Redesigning a nanobody against a SnoaL-like protein

The starting design is a nanobody that sets its three CDR loops against helices and a loop of its target, a SnoaL-like domain-containing protein from Nitrososphaerota. All structures and outcomes here are predictions from a structural model, plausible but never checked by experiment.

Target: MNQNIELVKKFYSLFGKQDRAFLELCDDNIEWTVMKNMPNGGTHTGKKAVFDGYFPKLFAKFAEFHVITDEFITADNRVIVFGTYKITSKSKKKFDAPFVHIYTIQDSKIAKFRQYSDTKEIQNAID

Starting design: QVQLVESGGGSVQAGGSLRLSCAASGQSSLVAMYGWFRQAPGKEREGVAALNVLRAKTYYADSVKGRFTVSLDNAKNTVYLQMNSLKPEDTALYYCAAIKRRPKGVLDPSSYDYWGQGTQVTVSA

A model of the two together, with the target as the first chain:
Amino acid sequence: MNQNIELVKKFYSLFGKQDRAFLELCDDNIEWTVMKNMPNGGTHTGKKAVFDGYFPKLFAKFAEFHVITDEFITADNRVIVFGTYKITSKSKKKFDAPFVHIYTIQDSKIAKFRQYSDTKEIQNAID
Amino acid sequence: QVQLVESGGGSVQAGGSLRLSCAASGQSSLVAMYGWFRQAPGKEREGVAALNVLRAKTYYADSVKGRFTVSLDNAKNTVYLQMNSLKPEDTALYYCAAIKRRPKGVLDPSSYDYWGQGTQVTVSA
Repeated sequence: MNQNIELVKKFYSLFGKQDRAFLELCDDNIEWTVMKNMPNGGTHTGKKAVFDGYFPKLFAKFAEFHVITDEFITADNRVIVFGTYKITSKSKKKFDAPFVHIYTIQDSKIAKFRQYSDTKEIQNAID
Repeated sequence: QVQLVESGGGSVQAGGSLRLSCAASGQSSLVAMYGWFRQAPGKEREGVAALNVLRAKTYYADSVKGRFTVSLDNAKNTVYLQMNSLKPEDTALYYCAAIKRRPKGVLDPSSYDYWGQGTQVTVSA
């Protein structure tokens, strides 16, 4: 229970610092599902597809893209995180999009991720 | 832990082009930032270009902006430096460097942990 929340909090901390040690918190075959209407949306499998494929392509579309977490709850082997994406477009306009992230923890590793968000706001920030 | 091997150096006339390669191995999946640095005889090592892997963000020294391009081929774990419109002032030993976290100064040599052996670039007038 608390261990799963601490794992996910550690992931956000390392990811935000751009410390690649976050890869050690993930299963090698991690399934990373973002909404279809996200840029390059769908499911990405494996650490390389996610962190060297999906994320660099996503972040390249914006001047800034920050993940701000609000609330963490647990349900069995899952951690549900509520928060806000704080986005700055390339033309320097600011956008906020709410998100829910759902992490599935297996063998003390993040095994699955699923995202729900306001994809219209995110797409509107691409210019 | 992270091994870096540069290649692609050589001699060219001013106005020419070269592409440097840096093959990363070992714990290369843990690299957060790659940098290209150069050192001319009698001068201090200086930052040329850098690339943040997660953010796909590039950085350039003012002296090379518009002429040099850094890129990464993740499938090959290879970082490139495309050098166009070369000048005699670009003559130097070029180094590839890496670090597993965001450095304090993205073009500061002292911020990087892993280094290659260097490859010589010579630009004649």

Numbering runs sequentially along each chain, with no antibody scheme. The binder's CDR1 lies by target R20, its CDR2 meets a phenylalanine-rich patch, and its CDR3 follows the target's Q18 to R20 stretch. Framework N74 hydrogen-bonds to target K48 and D52. Each round alters the reference, the best design so far. Substituted positions always belong to the binder.

Problem 1. In CDR2, R55 rests on target F59 and hydrogen-bonds to the backbone of F65, while A56 touches target P56. What follows from R to A at position 55 and A to P at position 56?

Solution. The pair is predicted to destabilize the complex severely, and the model cannot place the binder reliably. Alanine lacks arginine's reach and proline constrains the backbone, so either could be responsible.

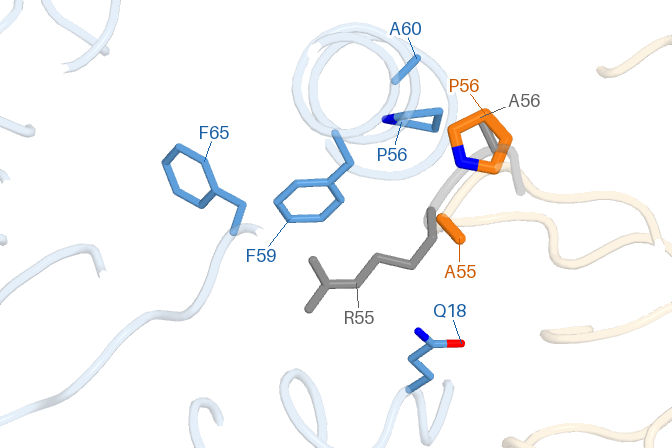
R to A at 55 and A to P at 56 near target P56, F59 and F65, with old side chains gray, new ones orange and target residues blue. The close-ups each come from a single predicted structure, whose polar contacts are dashed; the discussion ignores those that don't recur across predictions.

Problem 2. L54 nestles among target F15, F22, F55 and F59. What if L to M at position 54 accompanies R to K at position 55?

Solution. Predicted binding is weaker. Methionine keeps the aromatic neighbors, and lysine touches target Q18 and F59 but makes no bond to F65. That missing bond is a plausible cause, though methionine may contribute.

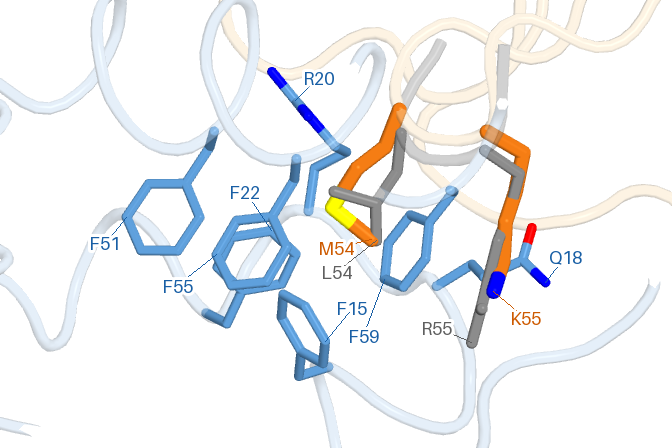
L to M at 54 and R to K at 55, with target F15, Q18, F22, F55 and F59.

Problem 3. In CDR1, L30 lies against target R20 and L23, and A32 against R20. How do L to D at position 30 and A to N at position 32 fare?

Solution. They are predicted to destabilize the complex. N32 gains a hydrogen bond to the target's Q18 backbone, but D30 only grazes R20 and L23. The lost nonpolar contact may outweigh the new bond.

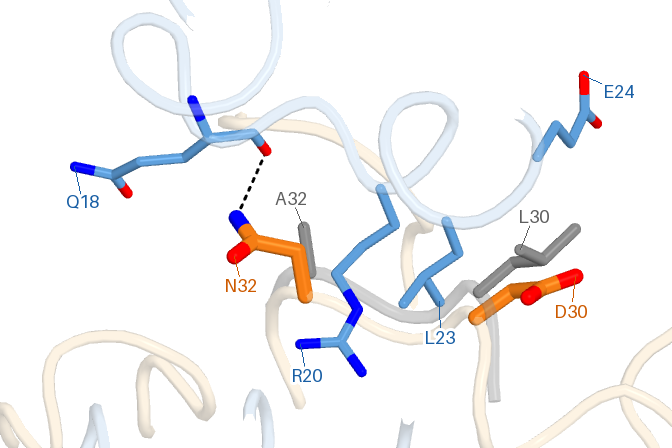
L to D at 30 and A to N at 32, with target Q18, R20 and L23.

Problem 4. Both L54 and R55 contact target F59. What comes of L to W at position 54 with R to Q at position 55?

Solution. Predicted binding is far weaker, with no dependable docked arrangement. Tryptophan may be too large for the aromatic patch, or glutamine too short to reach target F65.

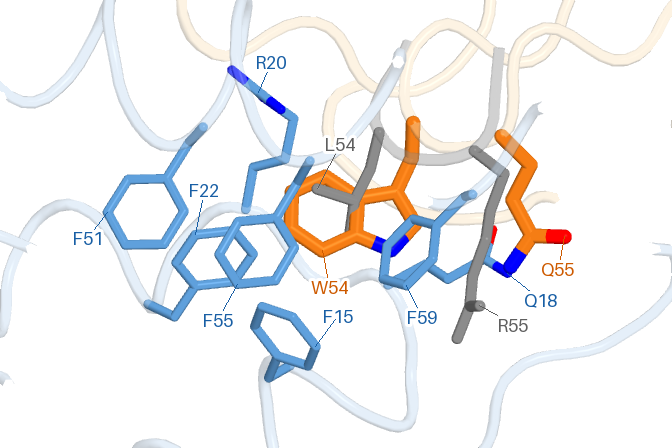
L to W at 54 and R to Q at 55, with target F15, F22, F55 and F59.

Problem 5. A32 touches target R20, and L54 sits in the aromatic patch. What about A to F at position 32 with L to M at position 54?

Solution. Predicted binding weakens. Both new residues touch target Q18, and M54 keeps F15 and F22 but leaves F55 and F59. Binder R55 and K100 lose their bonds to the target backbone, and A56 leaves P56. Since methionine kept its neighbors in round 2, the bulky phenylalanine may be shifting the binder.

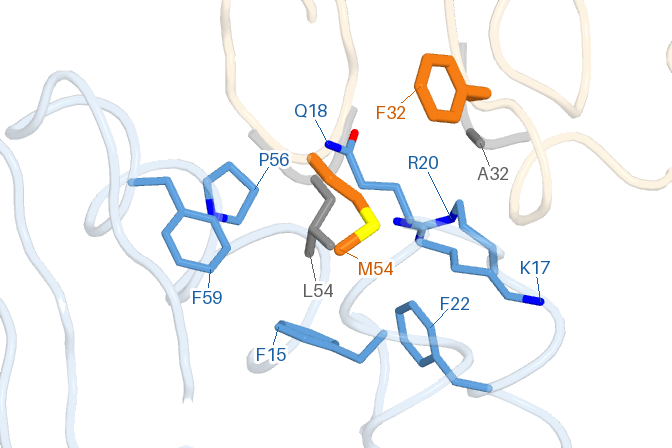
A to F at 32 and L to M at 54, with target F15, Q18, R20 and F22.

Problem 6. A56 meets target P56, and R102 in CDR3 leans on target Q18. What do A to Y at position 56 and R to L at position 102 do?

Solution. Strong destabilization is predicted, and the binder's placement becomes uncertain. Tyrosine may crowd the target helix, but this round alone cannot separate the substitutions.

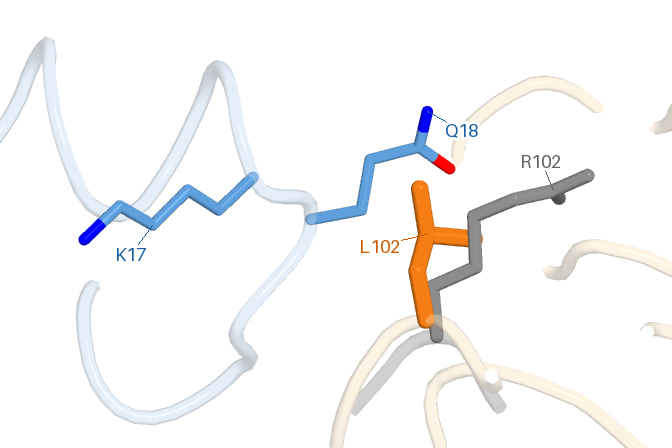
R to L at 102, with target K17 and Q18.

Problem 7. S29 makes a backbone hydrogen bond to target R20. What is the effect of S to R at position 29?

Solution. This substitution is predicted to destabilize the complex. The bond survives, but the arginine lies near target K47, and binder R101 loses contact with D19. Repulsion between positive charges is a likely reason.

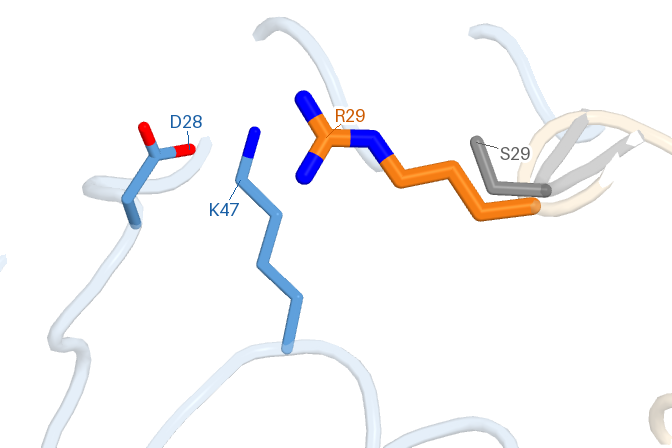
S to R at 29, with target D28 and K47.

Problem 8. V31 only brushes target R20, while R55 bonds to target F65. How does V to F at position 31 combine with R to G at position 55?

Solution. Predicted binding is much weaker, and no trustworthy arrangement emerges. Glycine removes the arginine side chain and loosens the loop, although phenylalanine's bulk could also matter.

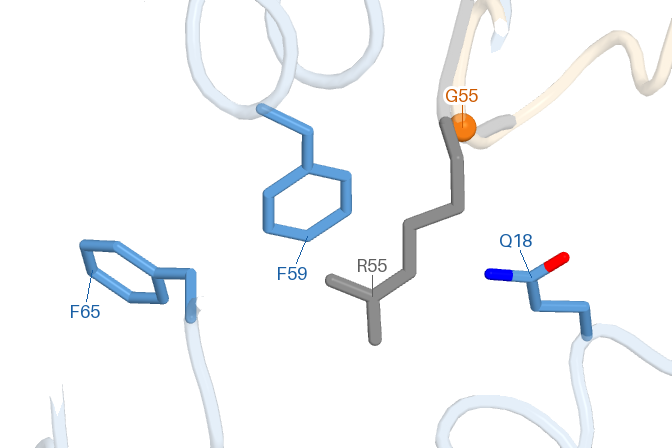
R to G at 55, with target Q18, F59 and F65.

Problem 9. R102 contacts target Q18. What does R to L at position 102 do alone?

Solution. Predicted binding is essentially unchanged, so the reference stays. Leucine touches target K17 and Q18, and binder N77 gains a hydrogen bond to K48. Charge seems dispensable here, which points to tyrosine as the trouble in round 6.

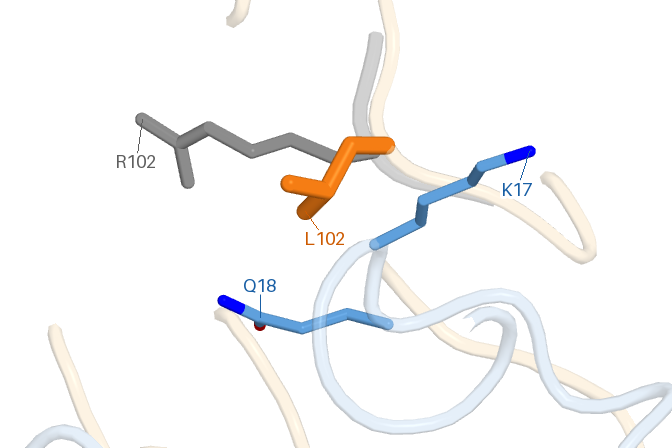
R to L at 102, with target K17 and Q18.

Problem 10. R101 lies against target D19. What happens with R to K at position 101?

Solution. Lysine is predicted to stabilize the complex, and this design becomes the reference. It keeps both the D19 contact and a positive charge suited to that acidic neighbor. The contacts do not explain the gain.

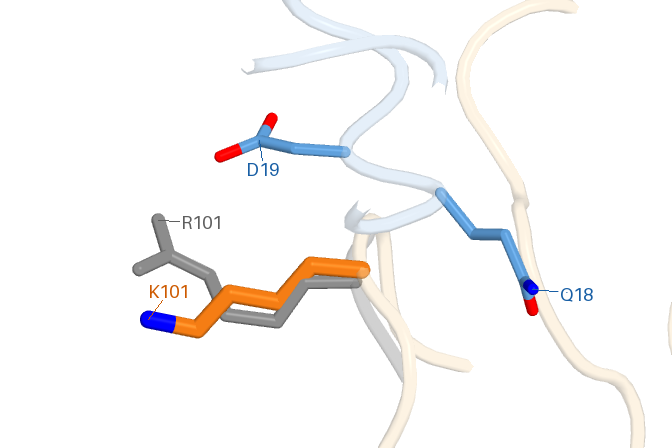
R to K at 101, with target Q18 and D19.

Problem 11. In the reference, K100 pairs backbone to backbone with target R20, and R102 does likewise with Q18, which it also rests against. What follows from K to N at position 100 and R to H at position 102?

Solution. Predicted binding is stronger, and both substitutions carry forward. The backbone bonds persist, and histidine adds a hydrogen bond to Q18. That bond may help, as may reduced positive charge near target K17 and R20, but neither substitution can be credited alone.

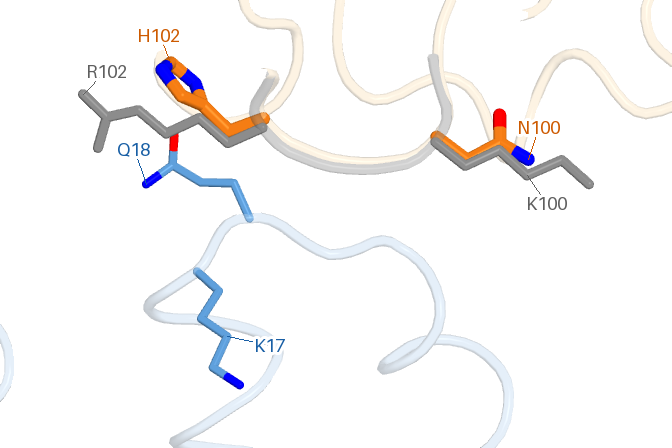
K to N at 100 and R to H at 102, with target K17 and Q18.

Problem 12. N52 hydrogen-bonds to target Q18, which R55 now touches alongside F59 and F65. What about N to Q at position 52 with R to S at position 55?

Solution. The complex is predicted to be greatly destabilized. Q52 still bonds to Q18, but S55 keeps only F59, and binder H102 loses its added bond to Q18. Serine probably cannot span the distance to F65, and the longer glutamine may disturb Q18.

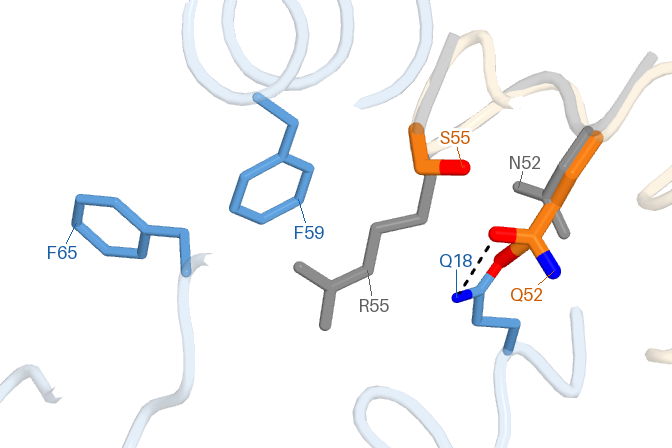
N to Q at 52 and R to S at 55, with target Q18, F59 and F65.

Problem 13. L30 now only skims target R20 and L23, while L54 contacts F15, F55 and F59. How do L to D at position 30 and L to V at position 54 fare?

Solution. Predicted binding falls sharply, and the model settles on no reliable placement. Valine may be too short for the aromatic patch, though D30 also featured in the weaker prediction of round 3.

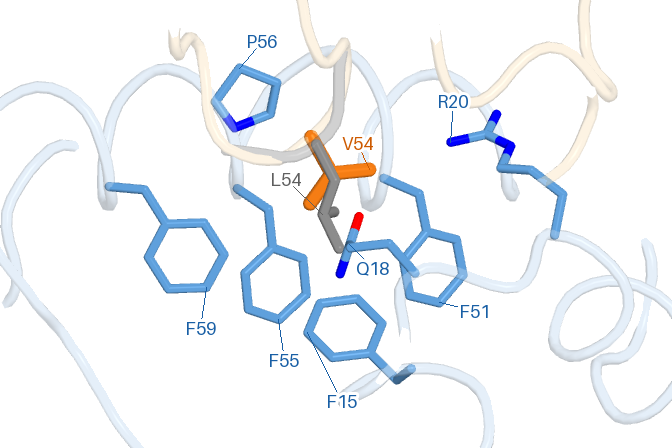
L to V at 54, with target F15, F55 and F59.

Problem 14. L54 occupies the aromatic patch, and R55 bonds to target F65. What results from L to I at position 54 with R to K at position 55?

Solution. Predicted binding is far weaker. Isoleucine picks up target Q18, F22 and F51 but leaves F55. Lysine again misses F65, and binder H102 loses its added Q18 bond. A wider spread of contacts apparently cannot replace the original fit.

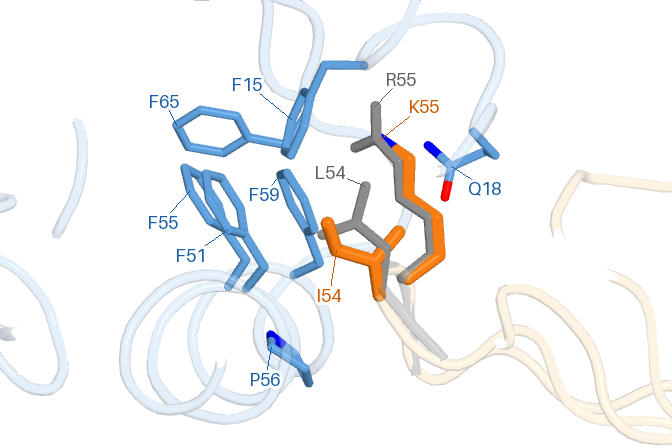
L to I at 54 and R to K at 55, with target F15, F51, F55, F59 and F65.

Problem 15. A56 touches target P56. What does A to W at position 56 do?

Solution. Tryptophan is predicted to destabilize the complex, although it keeps P56 and reaches target A60. Taken with the tyrosine result, this suggests that large rings fit poorly against this helix.

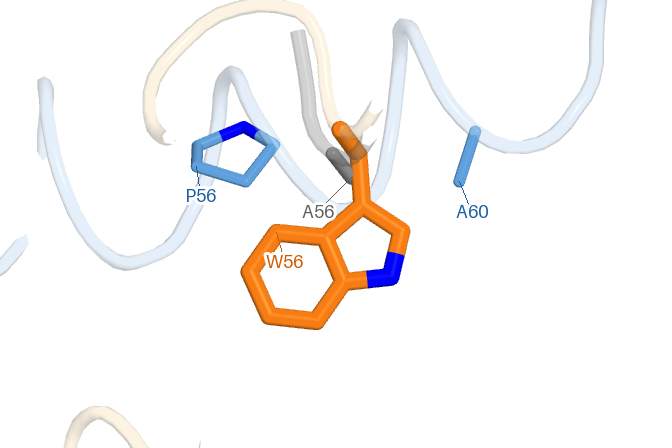
A to W at 56, with target P56 and A60.

Problem 16. N52 and H102 both hydrogen-bond to target Q18. What comes of N to S at position 52 and H to K at position 102?

Solution. The pair is predicted to stabilize the complex and becomes the reference. Serine keeps its Q18 bond, while lysine retains the backbone pairing and rests against Q18. Histidine's extra bond thus seems dispensable. The smaller serine may give Q18 more room, but the separate contributions are unknown.

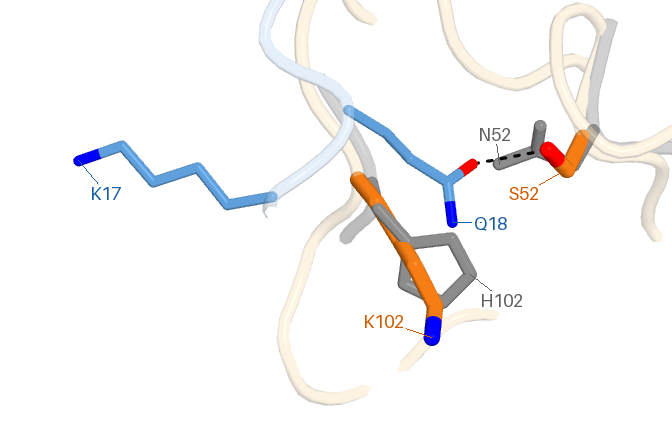
N to S at 52 and H to K at 102, with target K17 and Q18.

The best design overall carries S52, N100, K101 and K102. Its predicted binding is much stronger than at the start, and its interface is modelled with confidence.

Final design: QVQLVESGGGSVQAGGSLRLSCAASGQSSLVAMYGWFRQAPGKEREGVAALSVLRAKTYYADSVKGRFTVSLDNAKNTVYLQMNSLKPEDTALYYCAAINKKPKGVLDPSSYDYWGQGTQVTVSA

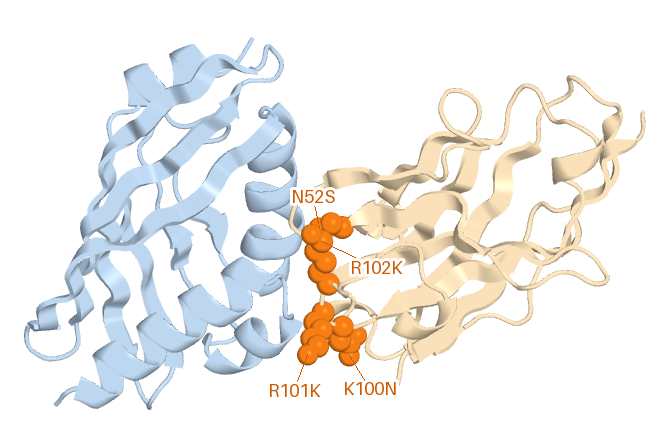
The whole final complex, with the target pale blue, the binder pale orange and side chains that differ from the start as orange spheres.

For this target, the predictions favor leucine at binder position 54 among the phenylalanines, arginine at 55 reaching the F65 backbone, and a small alanine at 56. Positions 54 and 55 were never changed alone, but every design altering either had weaker predicted binding. Along the target's Q18 to R20 stretch, they favor a small hydrogen-bonding residue at 52, lysine at 101 beside D19, and backbone pairing from 100 and 102, where several side chains are tolerated. S29, A32 and framework N74 keep their contacts in the best design. The predictions disfavor positive charge at 29 and large rings at 56 and, less certainly, aspartate at 30 and bulk at 31 or 32.